# An antibody Fv against Escherichia coli TraB

Let's begin with the surface our antibody covers on the E. coli protein TraB: beta strands and adjoining loops, where hydrophobic side chains lie among polar and charged ones. Every structure and binding outcome here is computed rather than measured.

The target: MNKVQIGAPRTSASPGVIMKPEGSVKIAVMNGSRQVDQVVNGEWLTMKVLPEAGLPKGIHQLSDAKDASKNVHPHKHVGQVLHDDGRNVYQFSEGGIVKHSRGIFEKPPVVGKNYEIAYSRGQGKVIGEVSQEQAAKAEQKRSRSI

The starting design: VH: QVQLQESGPGLVKPSETLSLTCTVSGFSVSSYAWHWVRQAPGKGLEWLGVIFPNGNTNYNTPFTSRLTISVDTSKNQFSLKLSSVTAADTAVYYCARMKDVPLDHWGQGTLVTVSS VL: EIVLTQSPDFQSVTPKEKVTITCRASQSVEGSVHWYQQKPDQSPKLLIKHASTLESGIPSRFSGSGSGTDFTLTINSLEAEDAATYYCQQSEWFPWTFGQGTKLEIK

A model of the two together, with the target as the first chain:
């Protein structure tokens, strides 16, 4: 049986990336594309290459996402969907990346689009897609309240 | 303005290592992911693998034990080494740049013949 | 591994005709199909990215459509310079794979 080799950095001397537990996922956005990277046998491996989808450049650690259903403040989340793994949908929000059960979505969300998602007593509801302008206003408002 | 040029020996003996270099002009080799693709005479395109700016690689399944793709940033080059070659490895080898996911620039290709 | 099956393998066509080439994936690749043109003794050239987006500098007679498993490259009003082999390629899953190619000749 031929083994699929999925590359990983071999050096610890230039870590642009924080090492995470086995199975952790990060999204690296650069040069018009994004890489879905996962820790496999102690190394970051690139599992997929997908379109950038208008996401901010940089490395986005999904393992740090907070579960929005667990009374995460704020209870309303406005921002771009970063990733959908079939079980969870990850979204940029005020305090960083949050995750939502995929099950609250009637239709698969579009990565890169902005959504408003609200929680009441741990129950999530997708209010709808919002414009970039609306999302930018929510972001600015969030920054000032810090 | 992006130019890619493959270079290396055109003839390699069976069981030896095929070694090719792609010289990149117009952009830093560190700015993109780079692929190797080959085409046996009269046949279709076969994807070999990719190297990403962070050094990650991914190799096509038949080649995982024989293929190494690496980058030399000081020479603005990336390379392919394919060990233990046979006549089945006779092909035109292309280097290519990945941008917006697909391969938007290709080298002109270099024929490598594996023969005694 | 995702197998891409193109149809037809070969077609001899008259200039100005509409040409349709299909690419079927063995499982869903969503919109992650790209089309390349390869003229004799030349390297491949990107035509269509992400199923339907025309690459810069490619004539508007080329178009692409499809999603999931079924994809189409269309050449409206074929020109003599379009004689080439055409490949679809999927990037949704590693390893990346190409279709077997479709060779177009001009009558």
């Amino acid at each position: 049986m031929n083994k699929v080799q999925i590359g990983a950095p071999r050096t610890s001397a230039s870590p642009g990336v924080i090492m995470k537990p086995e199975g952790s996922v990060k999204i690296a956005v650069m040069n018009g594309s994004r890489q879905v990277d996962q820790v496999v046998n102690g190394e970051w491996l690139t599992m997929k290459v997908l379109p950038e989808a208008g996401l901010p450049k940089g490395i986005h650690q999904l393992s740090d996402a907070k579960d929005a259903s667990k009374n995460v403040h704020p209870h309303k989340h406005v921002g771009q969907v970063l990733h959908d793994d079939g079980r969870n949908v990850y979204q940029f929000s005020e305090g960083g990346i949050v995750k939502h059960s995929r099950g609250i979505f009637e239709k698969p969300p579009v990565v890169g689009k902005n959504y408003e998602i609200a929680y009441s007593r741990g129950q999530g509801k997708v209010i709808g897609e919002v414009s970039q302008e609306q999302a930018a206003k929510a972001e600015q408002k969030r920054s000032r309240s810090i | 303005q992006v130019q890619l040029q493959e270079s290396g020996p055109g003839l390699v003996k069976p069981s030896e290592t095929l070694s090719l270099t792609c010289t990149v002009s117009g952009f830093s080799v560190s700015s993109y992911a780079w692929h190797w693709v080959r085409q046996a005479p009269g046949k279709g395109l076969e994807w070999l693998g990719v190297i990403f700016p962070n050094g990650n690689t991914n190799y096509n399944t038949p080649f995982t034990s024989r293929l190494t793709i690496s980058v030399d940033t000081s020479k603005n080059q990336f390379s392919l080494k394919l060990s233990s070659v046979t006549a089945a490895d006779t092909a035109v080898y292309y280097c290519a740049r990945m941008k917006d996911v697909p391969l938007d620039h290709w080298g002109q290709g270099t024929l490598v013949t594996v023969s005694s | 591994e995702i197998v891409l099956t193109q149809s037809p393998d070969f077609q001899s066509v008259t200039p100005k005709e509409k040409v349709t080439i299909t690419c079927r994936a063995s499982q869903s690749v969503e919109g992650s199909v790209h089309w390349y043109q390869q003229k004799p003794d030349q390297s491949p050239k990107l035509l269509i990215k992400h199923a339907s987006t025309l690459e810069s500098g490619i004539p508007s007679r080329f178009s692409g459509s499809g999603s999931g498993t079924d994809f189409t490259l269309t050449i409206n009003s074929l020109e003599a310079e379009d004689a080439a082999t055409y490949y679809c390629q999927q990037s949704e899953w590693f390893p990346w794979t190409f279709g077997q190619g479709t060779k177009l000749e001009i009558k």

Numbering runs sequentially along each chain. HC and LC mark the antibody's heavy and light chains, and unmarked residues are TraB's. Each round modifies the working design, our best so far, and is compared with it. Substitutions carry forward only when I say so.

## The CDR-H2 edge and the hydrophobic patch

Round one puts leucine in place of HC Tyr32, histidine in place of HC Asn56 and tyrosine in place of HC Thr57. The predicted call: weakened binding. The histidine preserves a hydrogen bond to Thr46, and the new tyrosine reaches Gln5 through Gly7. But the antibody shifts, losing packing against Met30 and Thr46, which may outweigh those gains.

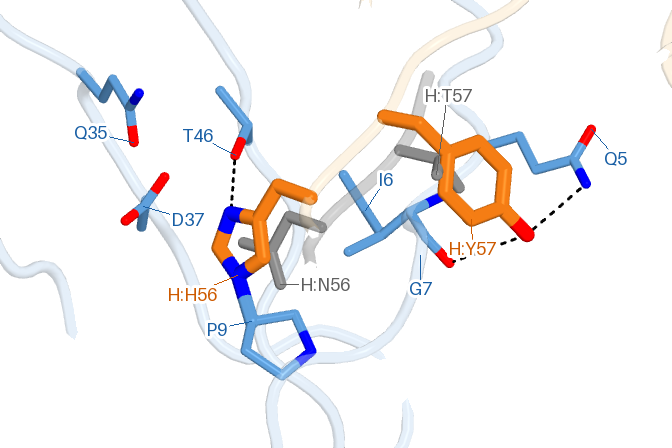
HC His56 and HC Tyr57 near Gln5, Ile6 and Thr46, with old side chains gray, new ones orange and target residues blue. In every panel, a dashed line is a polar contact in that particular model; only those that persist from model to model count as bonds in the text.

With leucine in place of HC Asn56, valine in place of LC Ser91 and alanine in place of LC Trp93, the modelled interaction is essentially unaffected. The leucine trades the Thr46 bond for contact with Asp37 and Trp44. Tryptophan's packing against Lys48 disappears, perhaps offset by HC Tyr59 reaching Arg10 in a shifted pose.

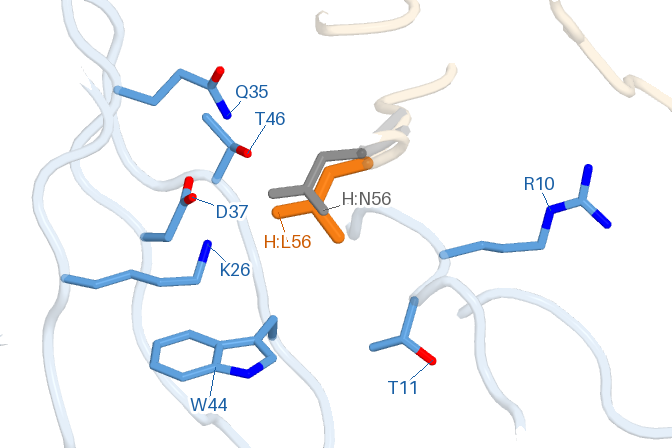
Leucine in place of HC Asn56 near Asp37, Trp44 and Thr46, with the old binder overlaid on the new pose.

Now take isoleucine in place of HC Val101 and tyrosine in place of LC Ser91. We would expect weaker binding. Isoleucine covers the same hydrophobic patch, Val49, Leu50 and Pro51, while tyrosine only grazes Val49. LC His50 loses Pro51, but CDR-H2 gains contacts, so the cause is unclear.

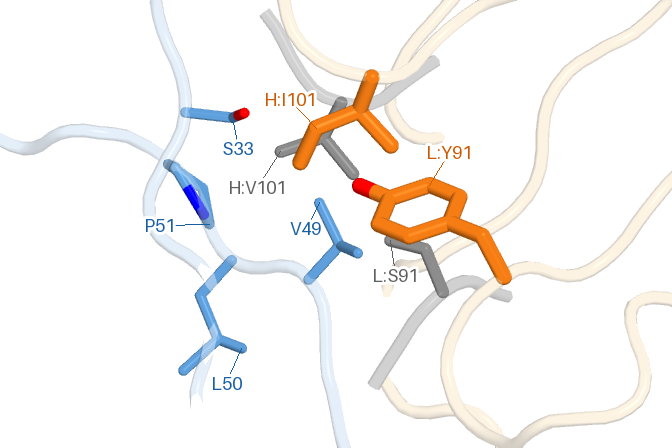
HC Ile101 and LC Tyr91 with Val49, Leu50 and Pro51.

Round four tries threonine in place of HC Tyr32 and histidine in place of HC Asn56. The prediction: greatly weakened binding. No reliable pose emerges to show what becomes of the Asn31 and Thr46 contacts. Round one also changes both positions, so we cannot separate their effects.

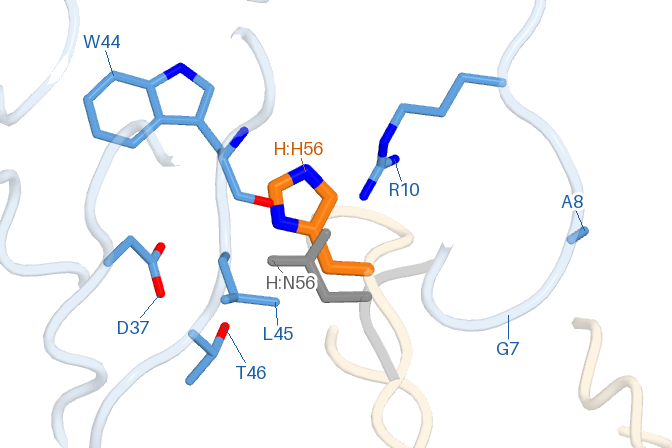
Histidine in place of HC Asn56, with Asp37, Trp44 and Thr46.

## Around Lys26 and the Asn31 loop

With aspartate in place of HC Ser31, alanine in place of HC Pro53 and glutamate in place of HC Asn54, the predicted interaction is favoured. The pose shifts, and the first two positions loosen their contacts with Asn31 and Met30. Where asparagine merely brushed the surface, glutamate forms a salt bridge with Lys26, hydrogen-bonds to Gln35 and touches Val17. That plausibly outweighs repulsion from nearby Asp37, though no substitution is tested alone. We keep all three.

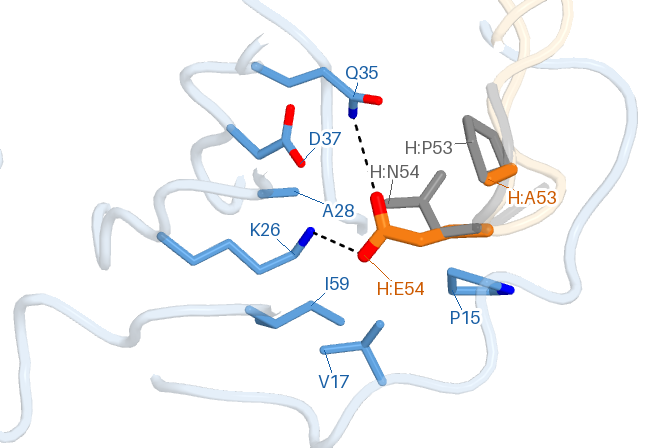
HC Glu54 and HC Ala53 near Val17, Lys26 and Gln35, with the old binder overlaid on the new pose.

Next come leucine in place of HC Phe52, tyrosine in place of HC Gly55 and threonine in place of HC Val101. We would expect tighter binding. Leucine still lies against Gln35, Thr46 and Val49, threonine still covers the hydrophobic patch, and tyrosine just skims Arg10. The gain may come from a shift that lets the CDR-H1 backbone hydrogen-bond to Asn31 and Gly32. All three join the working design.

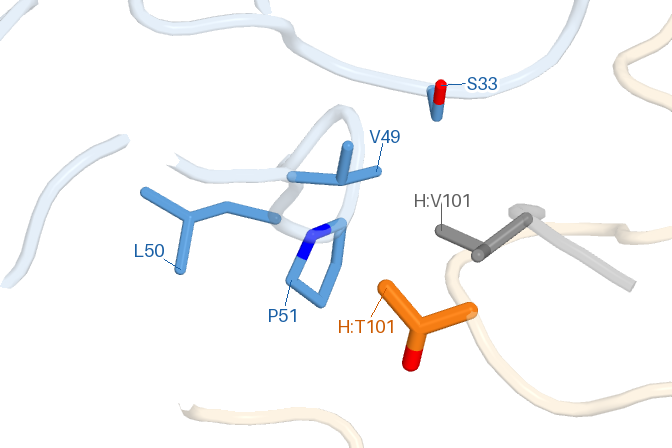
Threonine in place of HC Val101 beside Val49, Leu50 and Pro51.

Round seven puts serine in place of HC Asp31 and asparagine in place of HC Asp100. The computed call: about unchanged. Asparagine removes a like charge near Glu52, without evident net benefit. Both positions keep their backbone bonds to Gly32, which may explain the tolerance.

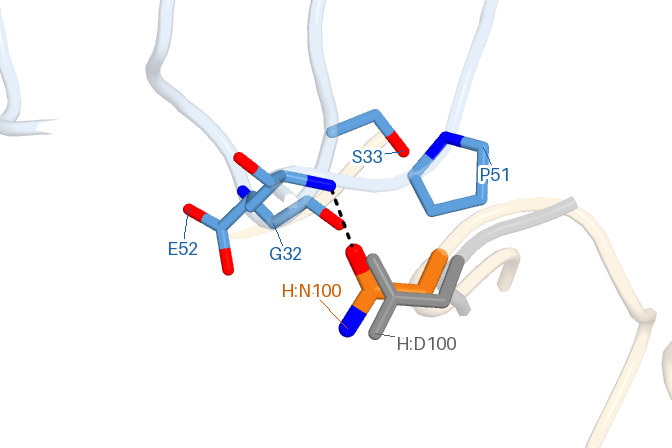
Asparagine in place of HC Asp100 near Gly32, Pro51 and Glu52.

With serine in place of HC Ile51, glutamate in place of LC Gly31 and alanine in place of LC Ser32, predicted binding is largely unaffected. None of these positions touches TraB consistently, before or after, although hydrogen bonds rearrange elsewhere.

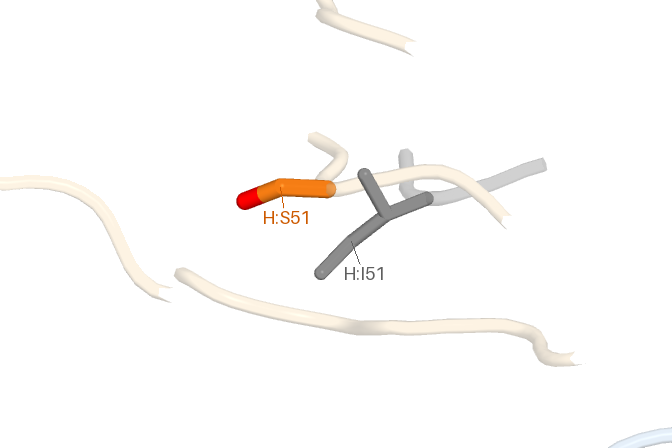
Serine in place of HC Ile51, with no target residue close enough to draw.

## The strand from Thr46 to Leu50

Consider asparagine in place of HC Ala33, glutamine in place of HC Tyr59 and tryptophan in place of LC Glu92. We would expect binding about as tight as the working design's. Tryptophan exchanges the Lys48 salt bridge for packing against Lys48 and Leu50. Asparagine bonds to Asn31 and Ser33 as CDR-H1 loses backbone bonds, and glutamine stays peripheral. These trades may cancel.

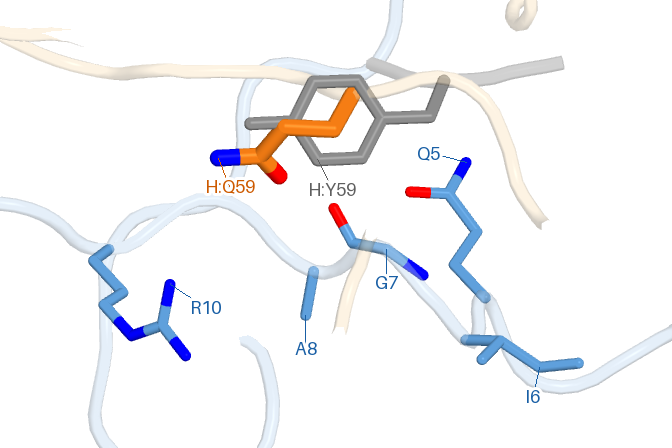
Glutamine in place of HC Tyr59 near Gly7, Ala8 and Arg10.

Round ten pairs phenylalanine in place of HC Leu52 with tryptophan in place of LC Glu92. The prediction: much weaker binding. Tryptophan again sacrifices the salt bridge. Phenylalanine touches the same residues as leucine, but the pose moves and CDR-H1 loses its backbone pairing with Asn31 and Gly32. Since round nine tolerates the tryptophan, I suspect phenylalanine's bulk, though the accompanying substitutions differ.

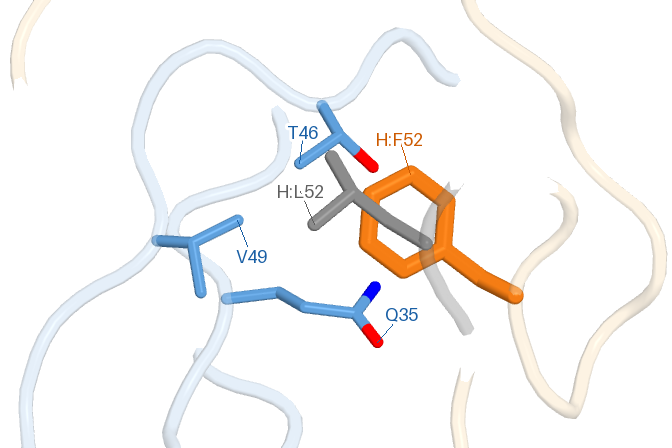
Phenylalanine in place of HC Leu52 beside Gln35, Thr46 and Val49.

With tyrosine in place of HC Asn56, phenylalanine in place of HC Thr101 and leucine in place of LC Ser91, the modelled interaction is strongly disfavoured. All three grow larger near Thr46 or Val49. Crowding is plausible, but we have no dependable structure to confirm it.

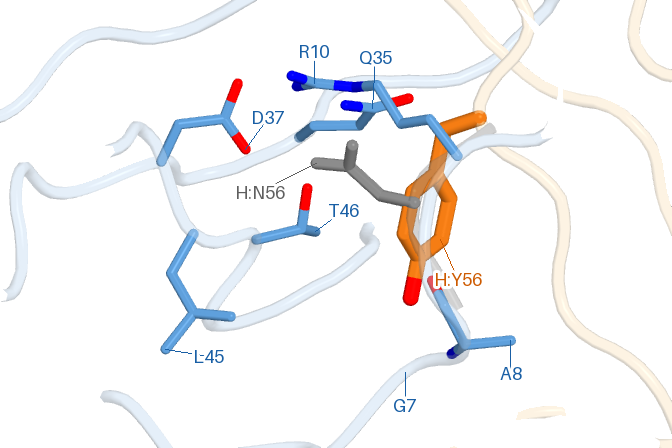
Tyrosine in place of HC Asn56, with Arg10, Asp37 and Thr46.

What about phenylalanine in place of HC Asp31, histidine in place of HC Leu52 and glutamine in place of LC Phe94? We would expect far weaker binding. The new contacts are uncertain, because no trustworthy pose appears. The old leucine and phenylalanine both rest against Val49, so polar replacements may suit that surface poorly.

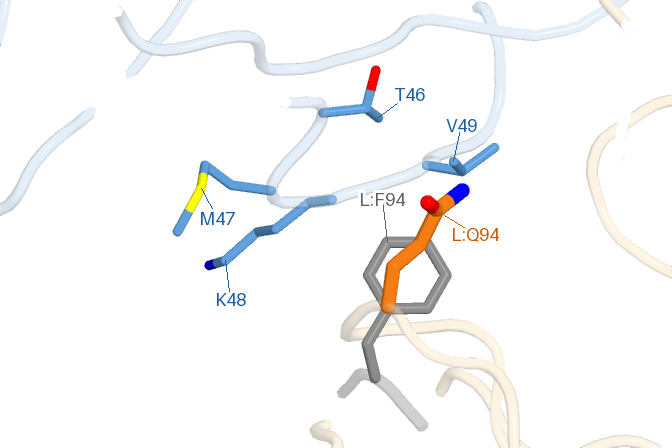
Glutamine in place of LC Phe94, with Met47, Lys48 and Val49.

## Where CDR-H1 and CDR-H2 meet TraB

Round thirteen puts asparagine in place of HC Glu54, glycine in place of HC Tyr55 and aspartate in place of LC Trp93. The computed call: greatly weakened. Asparagine bonds to Gln35 but gives up the Lys26 salt bridge, and aspartate hardly reaches Lys48 despite its complementary charge. The pose shifts and CDR-H1's backbone pairing breaks. Any of these losses could contribute.

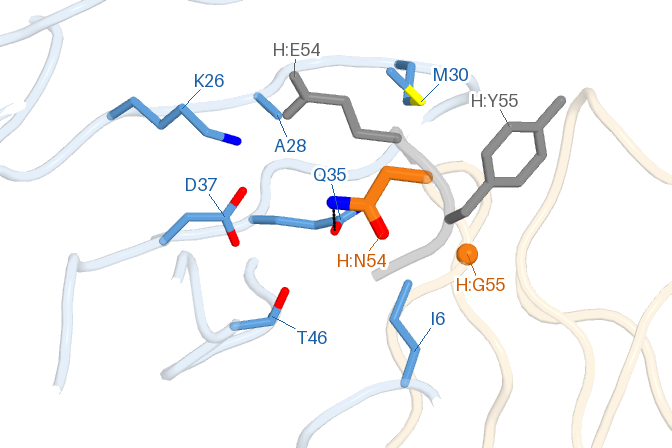
HC Asn54 and HC Gly55 with Lys26, Gln35 and Asp37.

With serine in place of both HC Ala33 and HC Ile51, the predicted interaction is slightly favoured. HC Ser33 retains the backbone bond to Asn31, and HC Ser51 makes no lasting contact. Elsewhere, LC Pro95 meets Gln5 and HC Ser30 loses its Asn31 bond. The contacts don't clearly explain this small gain. We keep both serines.

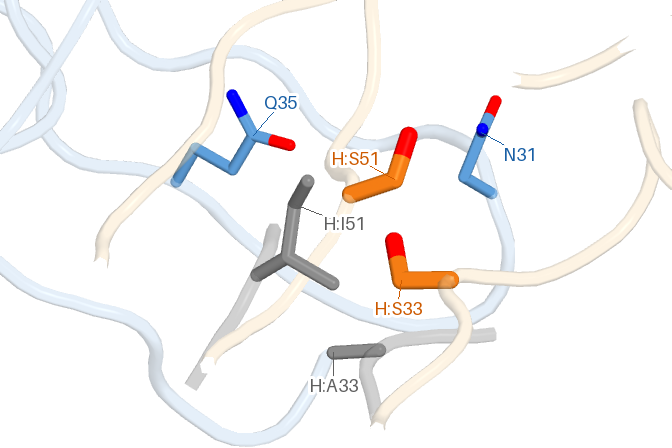
HC Ser33 and HC Ser51 with Asn31 and Gln35.

Now take phenylalanine in place of HC Leu52, aspartate in place of HC Glu54 and glycine in place of HC Tyr55. We would expect much weaker binding. Aspartate stays near Asp37 but no longer bridges to Lys26, perhaps because it is too short. Phenylalanine keeps leucine's partners and glycine remains marginal, yet the antibody shifts and CDR-H1 loses contacts with Gly32.

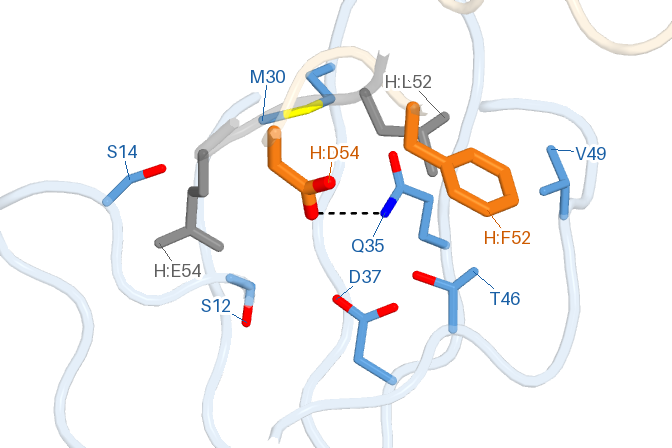
HC Asp54 and HC Phe52 near Met30, Gln35 and Asp37.

## The whole interface

The best design combines rounds five, six and fourteen. It has a confidently modelled interface and is predicted to bind far better than the start.

Its sequence: VH: QVQLQESGPGLVKPSETLSLTCTVSGFSVSDYSWHWVRQAPGKGLEWLGVSLAEYNTNYNTPFTSRLTISVDTSKNQFSLKLSSVTAADTAVYYCARMKDTPLDHWGQGTLVTVSS VL: EIVLTQSPDFQSVTPKEKVTITCRASQSVEGSVHWYQQKPDQSPKLLIKHASTLESGIPSRFSGSGSGTDFTLTINSLEAEDAATYYCQQSEWFPWTFGQGTKLEIK

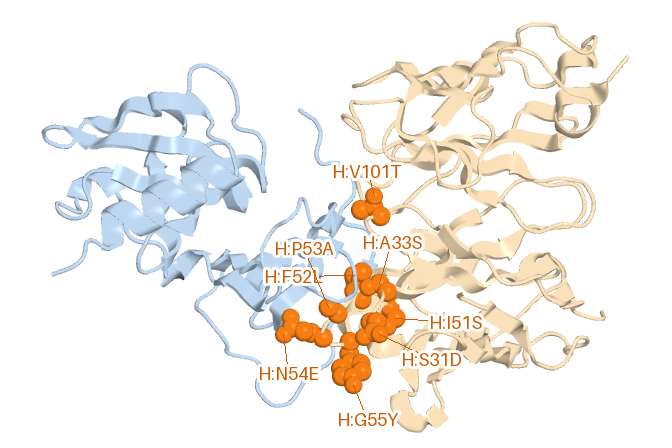
The final complex, with TraB pale blue, the antibody pale orange and side chains that differ from the start as orange spheres.

So what does TraB want? The predictions favour covering Val49 and its neighbours with HC Leu52, HC Met98, a compact HC Thr101 and an aromatic LC Phe94. Around that patch, they favour a long acidic side chain at HC 54 for Lys26 and a small hydrogen-bonding one at HC 56 for Thr46. LC Glu92 and LC Trp93 hold Lys48, although each is replaceable in some combinations. Backbone pairing between CDR-H1 and Asn31 and Gly32 accompanies the best designs.

The predictions discourage combinations that put a ring back at HC 52, shorten HC Glu54 while returning HC 55 to glycine, enlarge HC 101 and LC 91 together, or make LC 94 polar. Because every round changes several residues, each of these preferences remains an inference.